The target is an HD-GYP domain-containing protein from Gammaproteobacteria.

Target sequence: MAEATGRKPPEEVKKPEYSYTANALIEAYDVISRSRRYEQGAPLALGIADLNAYCEQYELPVERYIFNAVIFDLDNQFIDEAYKKMKKKSA

Starting nanobody, numbered sequentially along the chain: QLQLVESGGGLVQAGGSLRLSCTASGSDFSMGWFRQGPGKEREFVAYIIWSDGSTYYADSVKGRFTISRDNAKNTLYLQMNSLKSEDTAVYYCAAFGPAGGIAVLVWGKGTRVTVSS

Here is the predicted structure of the unmutated complex.
């Protein structure tokens, strides 16, 4: 996690609209996505090495295999949408 | 705008069963269940992947809980069997997925499950 200067720290007690665990999963995906590589303008899927690099610097909100499943699922959805958009433009 | 509405919570004796439901106003999202017990942070319970229906469970509920989805009804279920007092919590439905290329997290309002001994 980046330094907390200028950021609100996570609350110890969660409101129903805020979950430290679930928000941490979304934030993790956003951070890992910054390492995304592109080939000829097309986004490439994230790999396990990208996730490993994140896990070395951040505490995970869930067990690793669940973390991997959620992050890869989010990435698979992103990649699928991106390629659908590219097919529509090439027509 | 995606909306999630949970139902099915209630009071049940230990060893009993409940089925929670979560109706979504849209589709194309992977979904999961989280819960928050008294004095605890909200924890992961179960997850189902939209595209292939693969499921994942927290170790504490494996073998007792089953997540499933009826795509025709846009409804997520959590079948909870062999309930324990430790399962007492507010259960929340969540949806995860890119909406226009950005990861999105949407929560339901929660449904309370109380397991009495």
């Amino acid at each position: 996690m980046a330094e907390a200067t200028g950021r609100k720290p996570p609350e110890e007690v969660k409101k129903p609209e805020y979950s430290y665990t679930a928000n941490a999963l979304i934030e993790a995906y956003d951070v890992i996505s910054r390492s995304r590589r592109y080939e000829q303008g097309a986004p490439l899927a994230l790999g396990i090495a990208d996730l490993n690099a994140y896990c070395e610097q951040y505490e995970l909100p869930v067990e690793r295999y669940i973390f991997n499943a959620v992050i890869f699922d989010l990435d698979n959805q992103f990649i699928d949408e991106a390629y659908k958009k590219m097919k529509k433009k090439s027509a | 705008q995606l909306q999630l509405v949970e139902s099915g919570g209630g009071l049940v004796q230990a060893g009993g069963s409940l089925r929670l439901s979560c109706t979504a106003s849209g589709s194309d999202f992977s979904m999961g269940w989280f819960r928050q017990g008294p004095g605890k942070e909200r924890e992961f319970v179960a997850y189902i992947i939209w595209s292939d229906g693969s499921t994942y469970y927290a170790d504490s509920v494996k073998g007792r809980f089953t997540i499933s989805r009826d795509n025709a009804k846009n409804t997520l279920y959590l079948q909870m069997n062999s309930l324990k007092s430790e399962d007492t919590a507010v259960y929340y439905c969540a949806a995860f997925g890119p909406a226009g290329g950005i990861a999105v997290l949407v929560w339901g309002k929660g449904t309370r499950v109380t397991v009495s001994s």

Nothing here has been measured in a lab: every structure and every effect on binding is a computed prediction.

## Mutant 1: F96W, G100K

Both edits fall in the binder's CDR3 loop, where F96 rests against target L25 and I26, and G100 grazes target E81 and K85. The predicted effect is weaker binding than in the starting design, our first baseline.

W96 contacts target V70 and L74 instead, while K100 finds no lasting partner. The larger ring may not fit where phenylalanine sits, though either edit could be responsible.

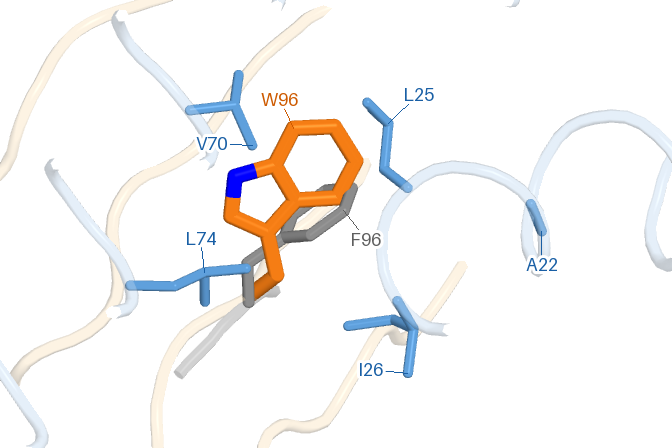
F96W, with the old side chain in gray, the new one in orange, and target A22, L25, I26, V70 and L74 in blue. These views use one predicted model apiece and draw its polar contacts as dashes; the text counts only contacts that most of the models share.

## Mutant 2: Y47I, I49D, L105S

Around CDR2, binder Y47 lies against target V70 and hydrogen-bonds to D73, which binder I49 also touches. In CDR3, L105 meets target A22, N23 and I26. With these edits, the binder likely ranks far below the baseline.

No reliable bound arrangement emerges. Placing an acid beside target D73 while stripping away nonpolar surface is a plausible cause.

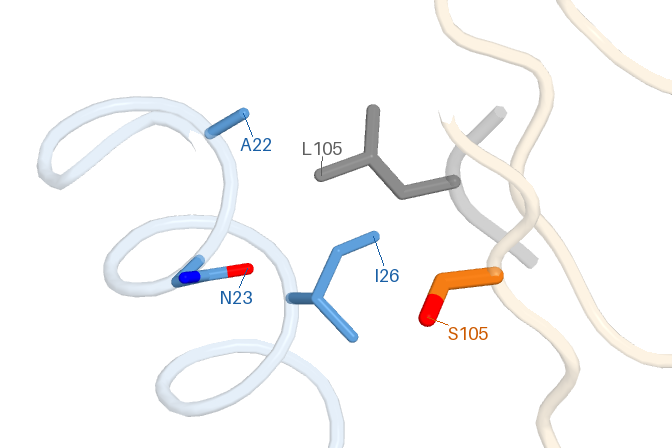
L105S beside target A22, N23 and I26.

## Mutant 3: W50K, G101E

W50 in the binder's CDR2 has no consistent contact, and G101 in CDR3 only brushes target F78 and E81. Following these edits, the complex is predicted to be more stable, and this mutant becomes the baseline.

E101 settles against target F78, while K50 stays unengaged. Binder A103 also gains contact with target L74 and a backbone hydrogen bond to D30, so a better-seated CDR3 may explain the gain.

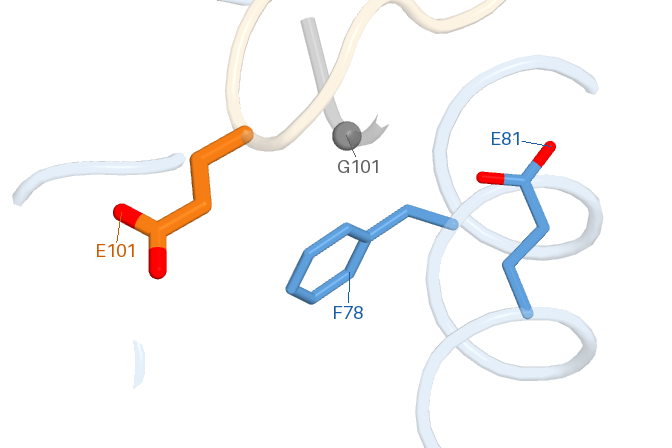
G101E near target F78 and E81.

## Mutant 4: Y56R, L105H

Binder Y56, just past the CDR2 loop, leans on target Y65 and A69, while L105 covers target A22 and I26. The pair is modelled as an affinity-reducing change.

Both new residues keep those partners, and hydrogen bonds form from H105 to target N23 and from binder S30 to target Q77. These may not repay the cost of putting polar groups against largely nonpolar surfaces.

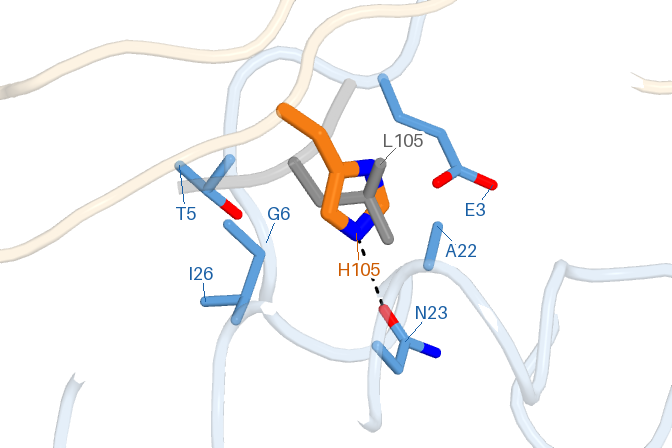
L105H with target E3, T5, G6, A22, N23 and I26.

## Mutant 5: F96N, V104M

In the baseline, binder F96 touches target A22 and I26 and makes a backbone hydrogen bond to Q77. Binder V104 just reaches I26. The expected effect is much weaker binding.

The binder can no longer be placed with confidence. Asparagine probably cannot replace a ring on this hydrophobic patch, although V104M may contribute.

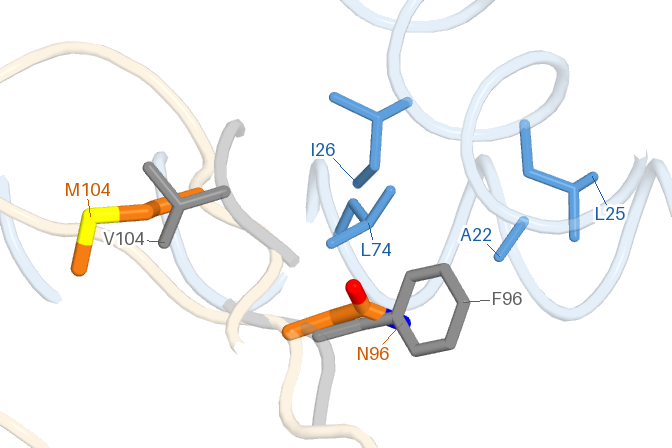
F96N and V104M with target A22, L25, I26 and L74.

## Mutant 6: F29Y, Y47K, P98Q

Binder F29, in CDR1, skims target Q77, and P98 in CDR3 sits against it. Y47 holds target V70 and D73. This mutant is predicted to bind far less well than the baseline.

Its position on the target is uncertain. Lysine could in principle pair with D73, but it lacks the flat ring that seems to suit neighbouring V70.

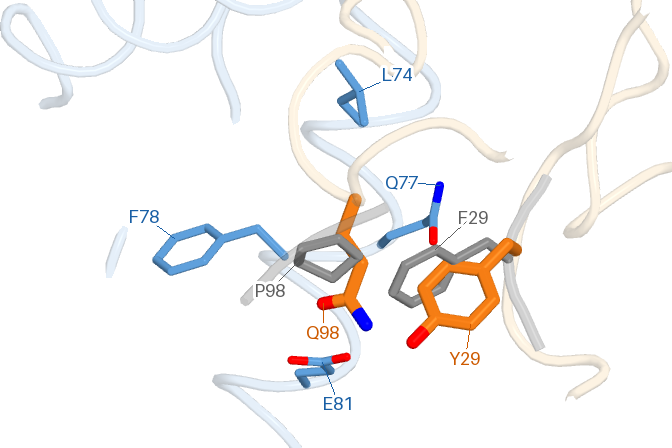
P98Q and F29Y, laid onto the earlier design's pose, with target L74, Q77, F78 and E81.

## Mutant 7: Y47N, Y56M, L105D

These edits replace binder Y47 on target V70 and D73, Y56 on target Y65 and A69, and L105 on target A22 and I26. The computed complex is much less stable.

There is no dependable structure to inspect. Losing both rings while bringing a charge to a nonpolar patch may simply remove too much hydrophobic contact.

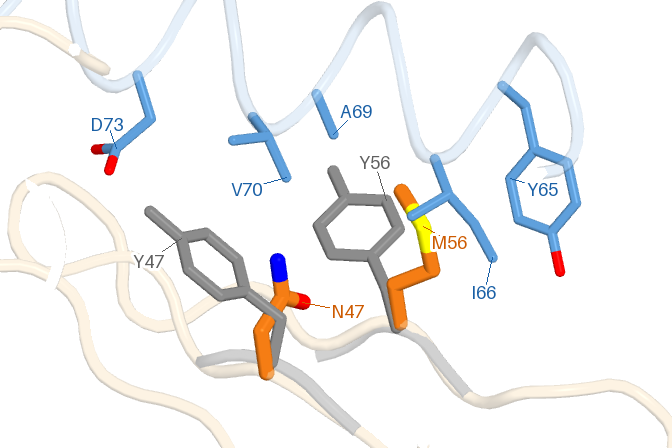
Y56M and Y47N, laid onto the earlier design's pose, with target Y65, I66, A69, V70 and D73.

## Mutant 8: F29M, P98I

Binder P98 contacts target Q77, which binder F29 touches only lightly. Together, the edits are predicted to enhance affinity, and both join the baseline.

I98 reaches target Y29, L74 and F78 as well as Q77. M29 makes no lasting contact, and binder A103 gives up its links to target D30 and L74. Isoleucine filling a hydrophobic patch is the likeliest explanation, though neither edit is tested alone.

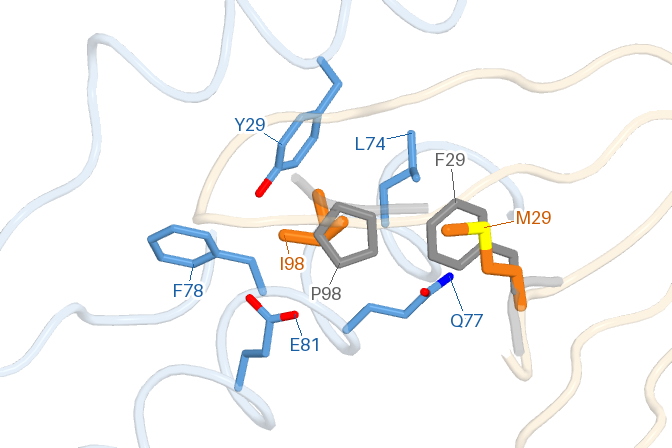
P98I and F29M with target Y29, L74, Q77, F78 and E81.

## Mutant 9: Y56F, G97V

Binder Y56 rests on target Y65 and A69, and G97 in CDR3 lies at the fringe of target L74 and Q77. The modelled effect is that binding gets much weaker.

Both positions keep their partners. Binder F96 loses target A22 while other contacts appear, so the contacts do not explain the drop. The loop may need glycine's flexibility, or the tyrosine hydroxyl may matter.

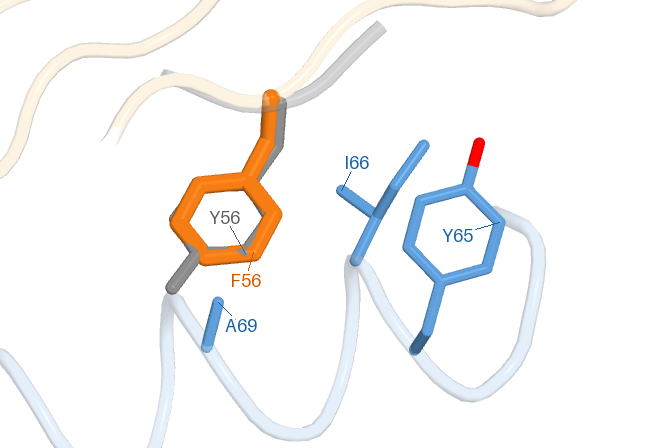
Y56F beside target Y65, I66 and A69.

## Mutant 10: G100D, E101G, L105V

Binder G100 grazes target E81, E101 now touches target F78 and forms a salt bridge with K85, and L105 covers target A22 and I26. With these edits, the binder likely ranks above the baseline, and it takes over that role.

D100 inherits the salt bridge to K85, and both D100 and the restored G101 make backbone hydrogen bonds to E81. These gains appear to outweigh the like charges of D100 and E81, V105's faint contact with target N23 and I26, and I98's loss of target Y29.

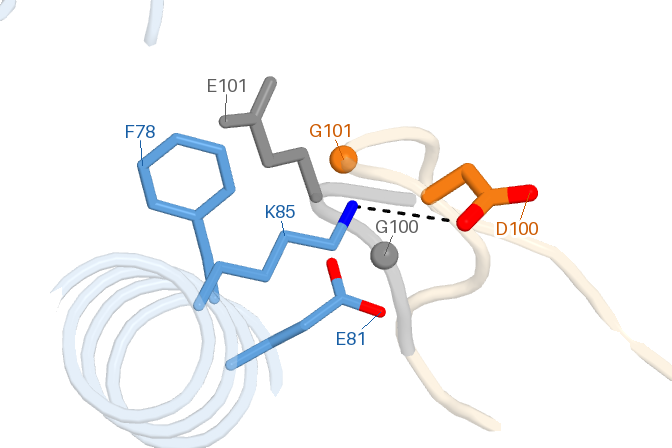
E101G and G100D with target F78, E81 and K85.

## Mutant 11: M29N, A103L

Binder M29 now brushes target Q77, while A103 in CDR3 nestles against target I26 and Y29. Following the edits, the complex is expected to be less stable.

N29 has no regular partner. L103 adds target L74, but the whole binder shifts, with its F34 losing target T21 and its F96 losing target A22. The extra bulk may be levering the interface out of place.

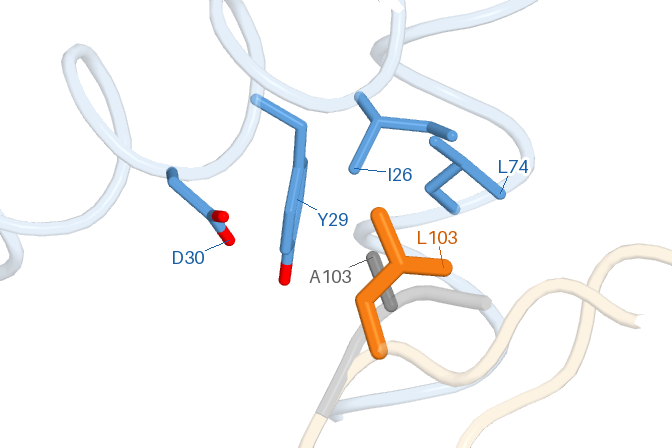
A103L among target I26, Y29, D30 and L74.

## Mutant 12: A99R, A103Y

In CDR3, A99 skims target E81, and A103 sits on target I26 and Y29. This pair is predicted to reduce affinity sharply.

R99 finds no stable partner, and Y103 reaches nothing new. Despite some gains elsewhere, binder F96 loses target I26 and D100 loses its salt bridge to target K85. Crowding at 103 is again a plausible cause.

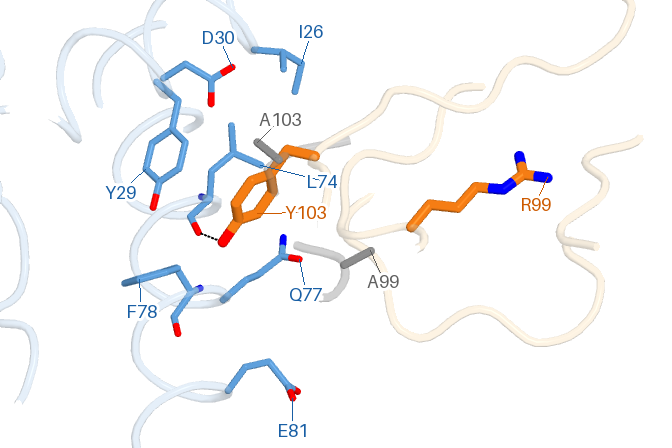
A103Y and A99R with target I26, Y29, D30, L74, Q77, F78 and E81.

## Mutant 13: Y47H, F96K, G101H

Binder Y47 engages target V70 and D73, the F96 ring spans target A22, L25 and I26, and G101 has a backbone hydrogen bond to target E81. The predicted result is far weaker binding.

H101 adds contacts with target E81, A82 and K85, but H47 loses D73 and scarcely reaches V70, and K96 keeps only L25. Gains at the loop tip apparently cannot offset weakening both aromatic anchors.

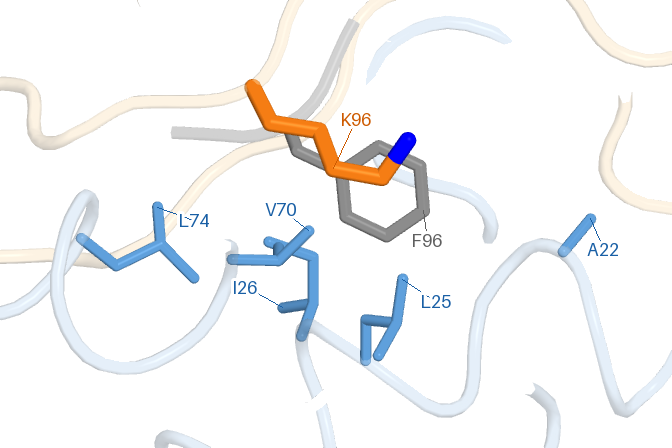
F96K with target A22, L25, I26, V70 and L74.

## Mutant 14: Y47H, G97Y

Binder Y47 sits on target V70 and bonds to D73, while G97 lightly touches target L74 and Q77. This mutant is expected to rank far below the baseline as a binder.

H47 keeps V70 but loses D73, and Y97 gains no contact for all its size. Histidine may be too polar for this spot, or a side chain at 97 may strain the loop.

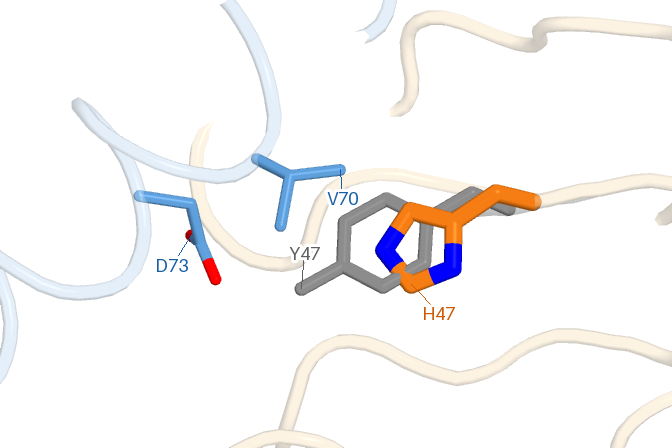
Y47H beside target V70 and D73.

## Mutant 15: I49R, A103L

Binder I49 lies against target D73, and A103 against target I26 and Y29. With both replaced, the modelled complex is far less stable.

R49 touches D73 without forming a salt bridge. As in mutant 11, L103 reaches target L74, the binder shifts, and its F96 loses target A22. That repetition suggests leucine is too large here, and arginine may add its own cost.

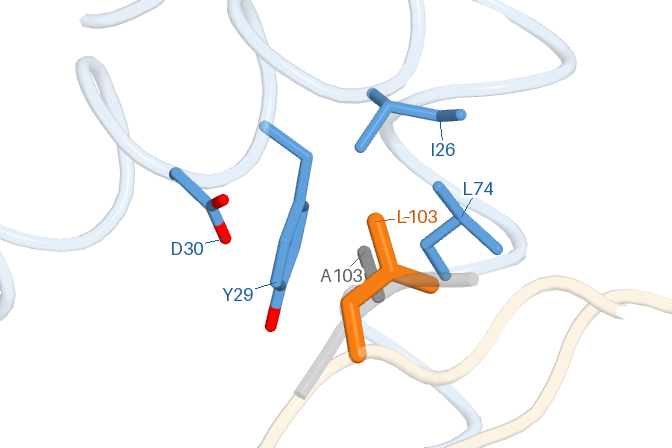
A103L with target I26, Y29, D30 and L74.

## Mutant 16: Y47F, V104I

Binder Y47 contacts target V70 and hydrogen-bonds to D73, and V104 grazes target I26. The change is predicted to be roughly affinity-neutral, so the baseline stays.

F47 keeps V70 and loses D73, while I104 behaves like valine. This suggests that the hydrophobic ring at 47 matters more than its hydrogen bond, and that losing D73 alone does not explain the histidine mutants.

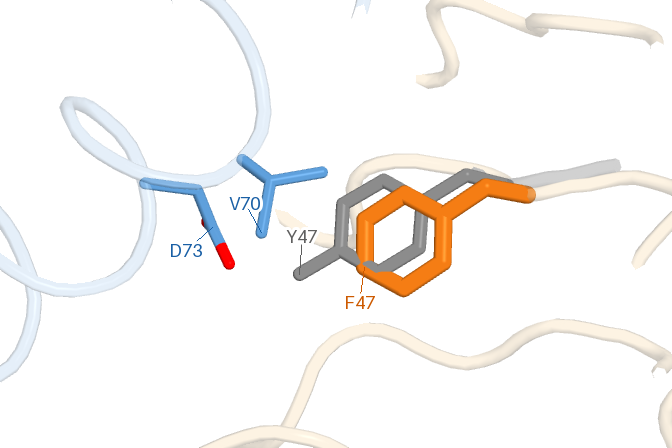
Y47F beside target V70 and D73.

## What this target wants

The best design is mutant 10, predicted to bind far better than the start. It carries F29M, W50K, P98I, G100D and L105V, with position 101 back to glycine.

Final sequence: QLQLVESGGGLVQAGGSLRLSCTASGSDMSMGWFRQGPGKEREFVAYIIKSDGSTYYADSVKGRFTISRDNAKNTLYLQMNSLKSEDTAVYYCAAFGIADGIAVVVWGKGTRVTVSS

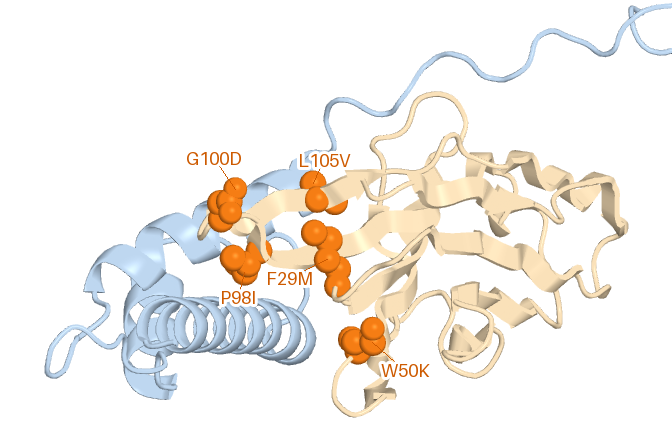
The final complex, with the target in pale blue, the binder in pale orange, and side chains that differ from the start as orange spheres.

The predictions favor hydrophobic rings against the target's helices: phenylalanine at binder 96 for target A22, L25 and I26, tyrosine or phenylalanine at 47 for target V70, and tyrosine at 56 for target Y65 and A69. The binder's framework residues F34, F44 and W107 also contribute contacts, though no mutant tests them.

In CDR3, they favor isoleucine at 98 against target L74, Q77 and F78, and aspartate at 100 followed by glycine, pairing with target K85 and making backbone hydrogen bonds to E81. Position 103 does best as a small alanine, 97 as glycine, and 105 as nonpolar leucine or valine.

They disfavor polar or charged replacements at 47, 49, 56, 96 and 105, and extra bulk at 96, 97 or 103, even when new contacts appear. Because every mutant combines edits, each of these preferences is an inference from how the combinations fare.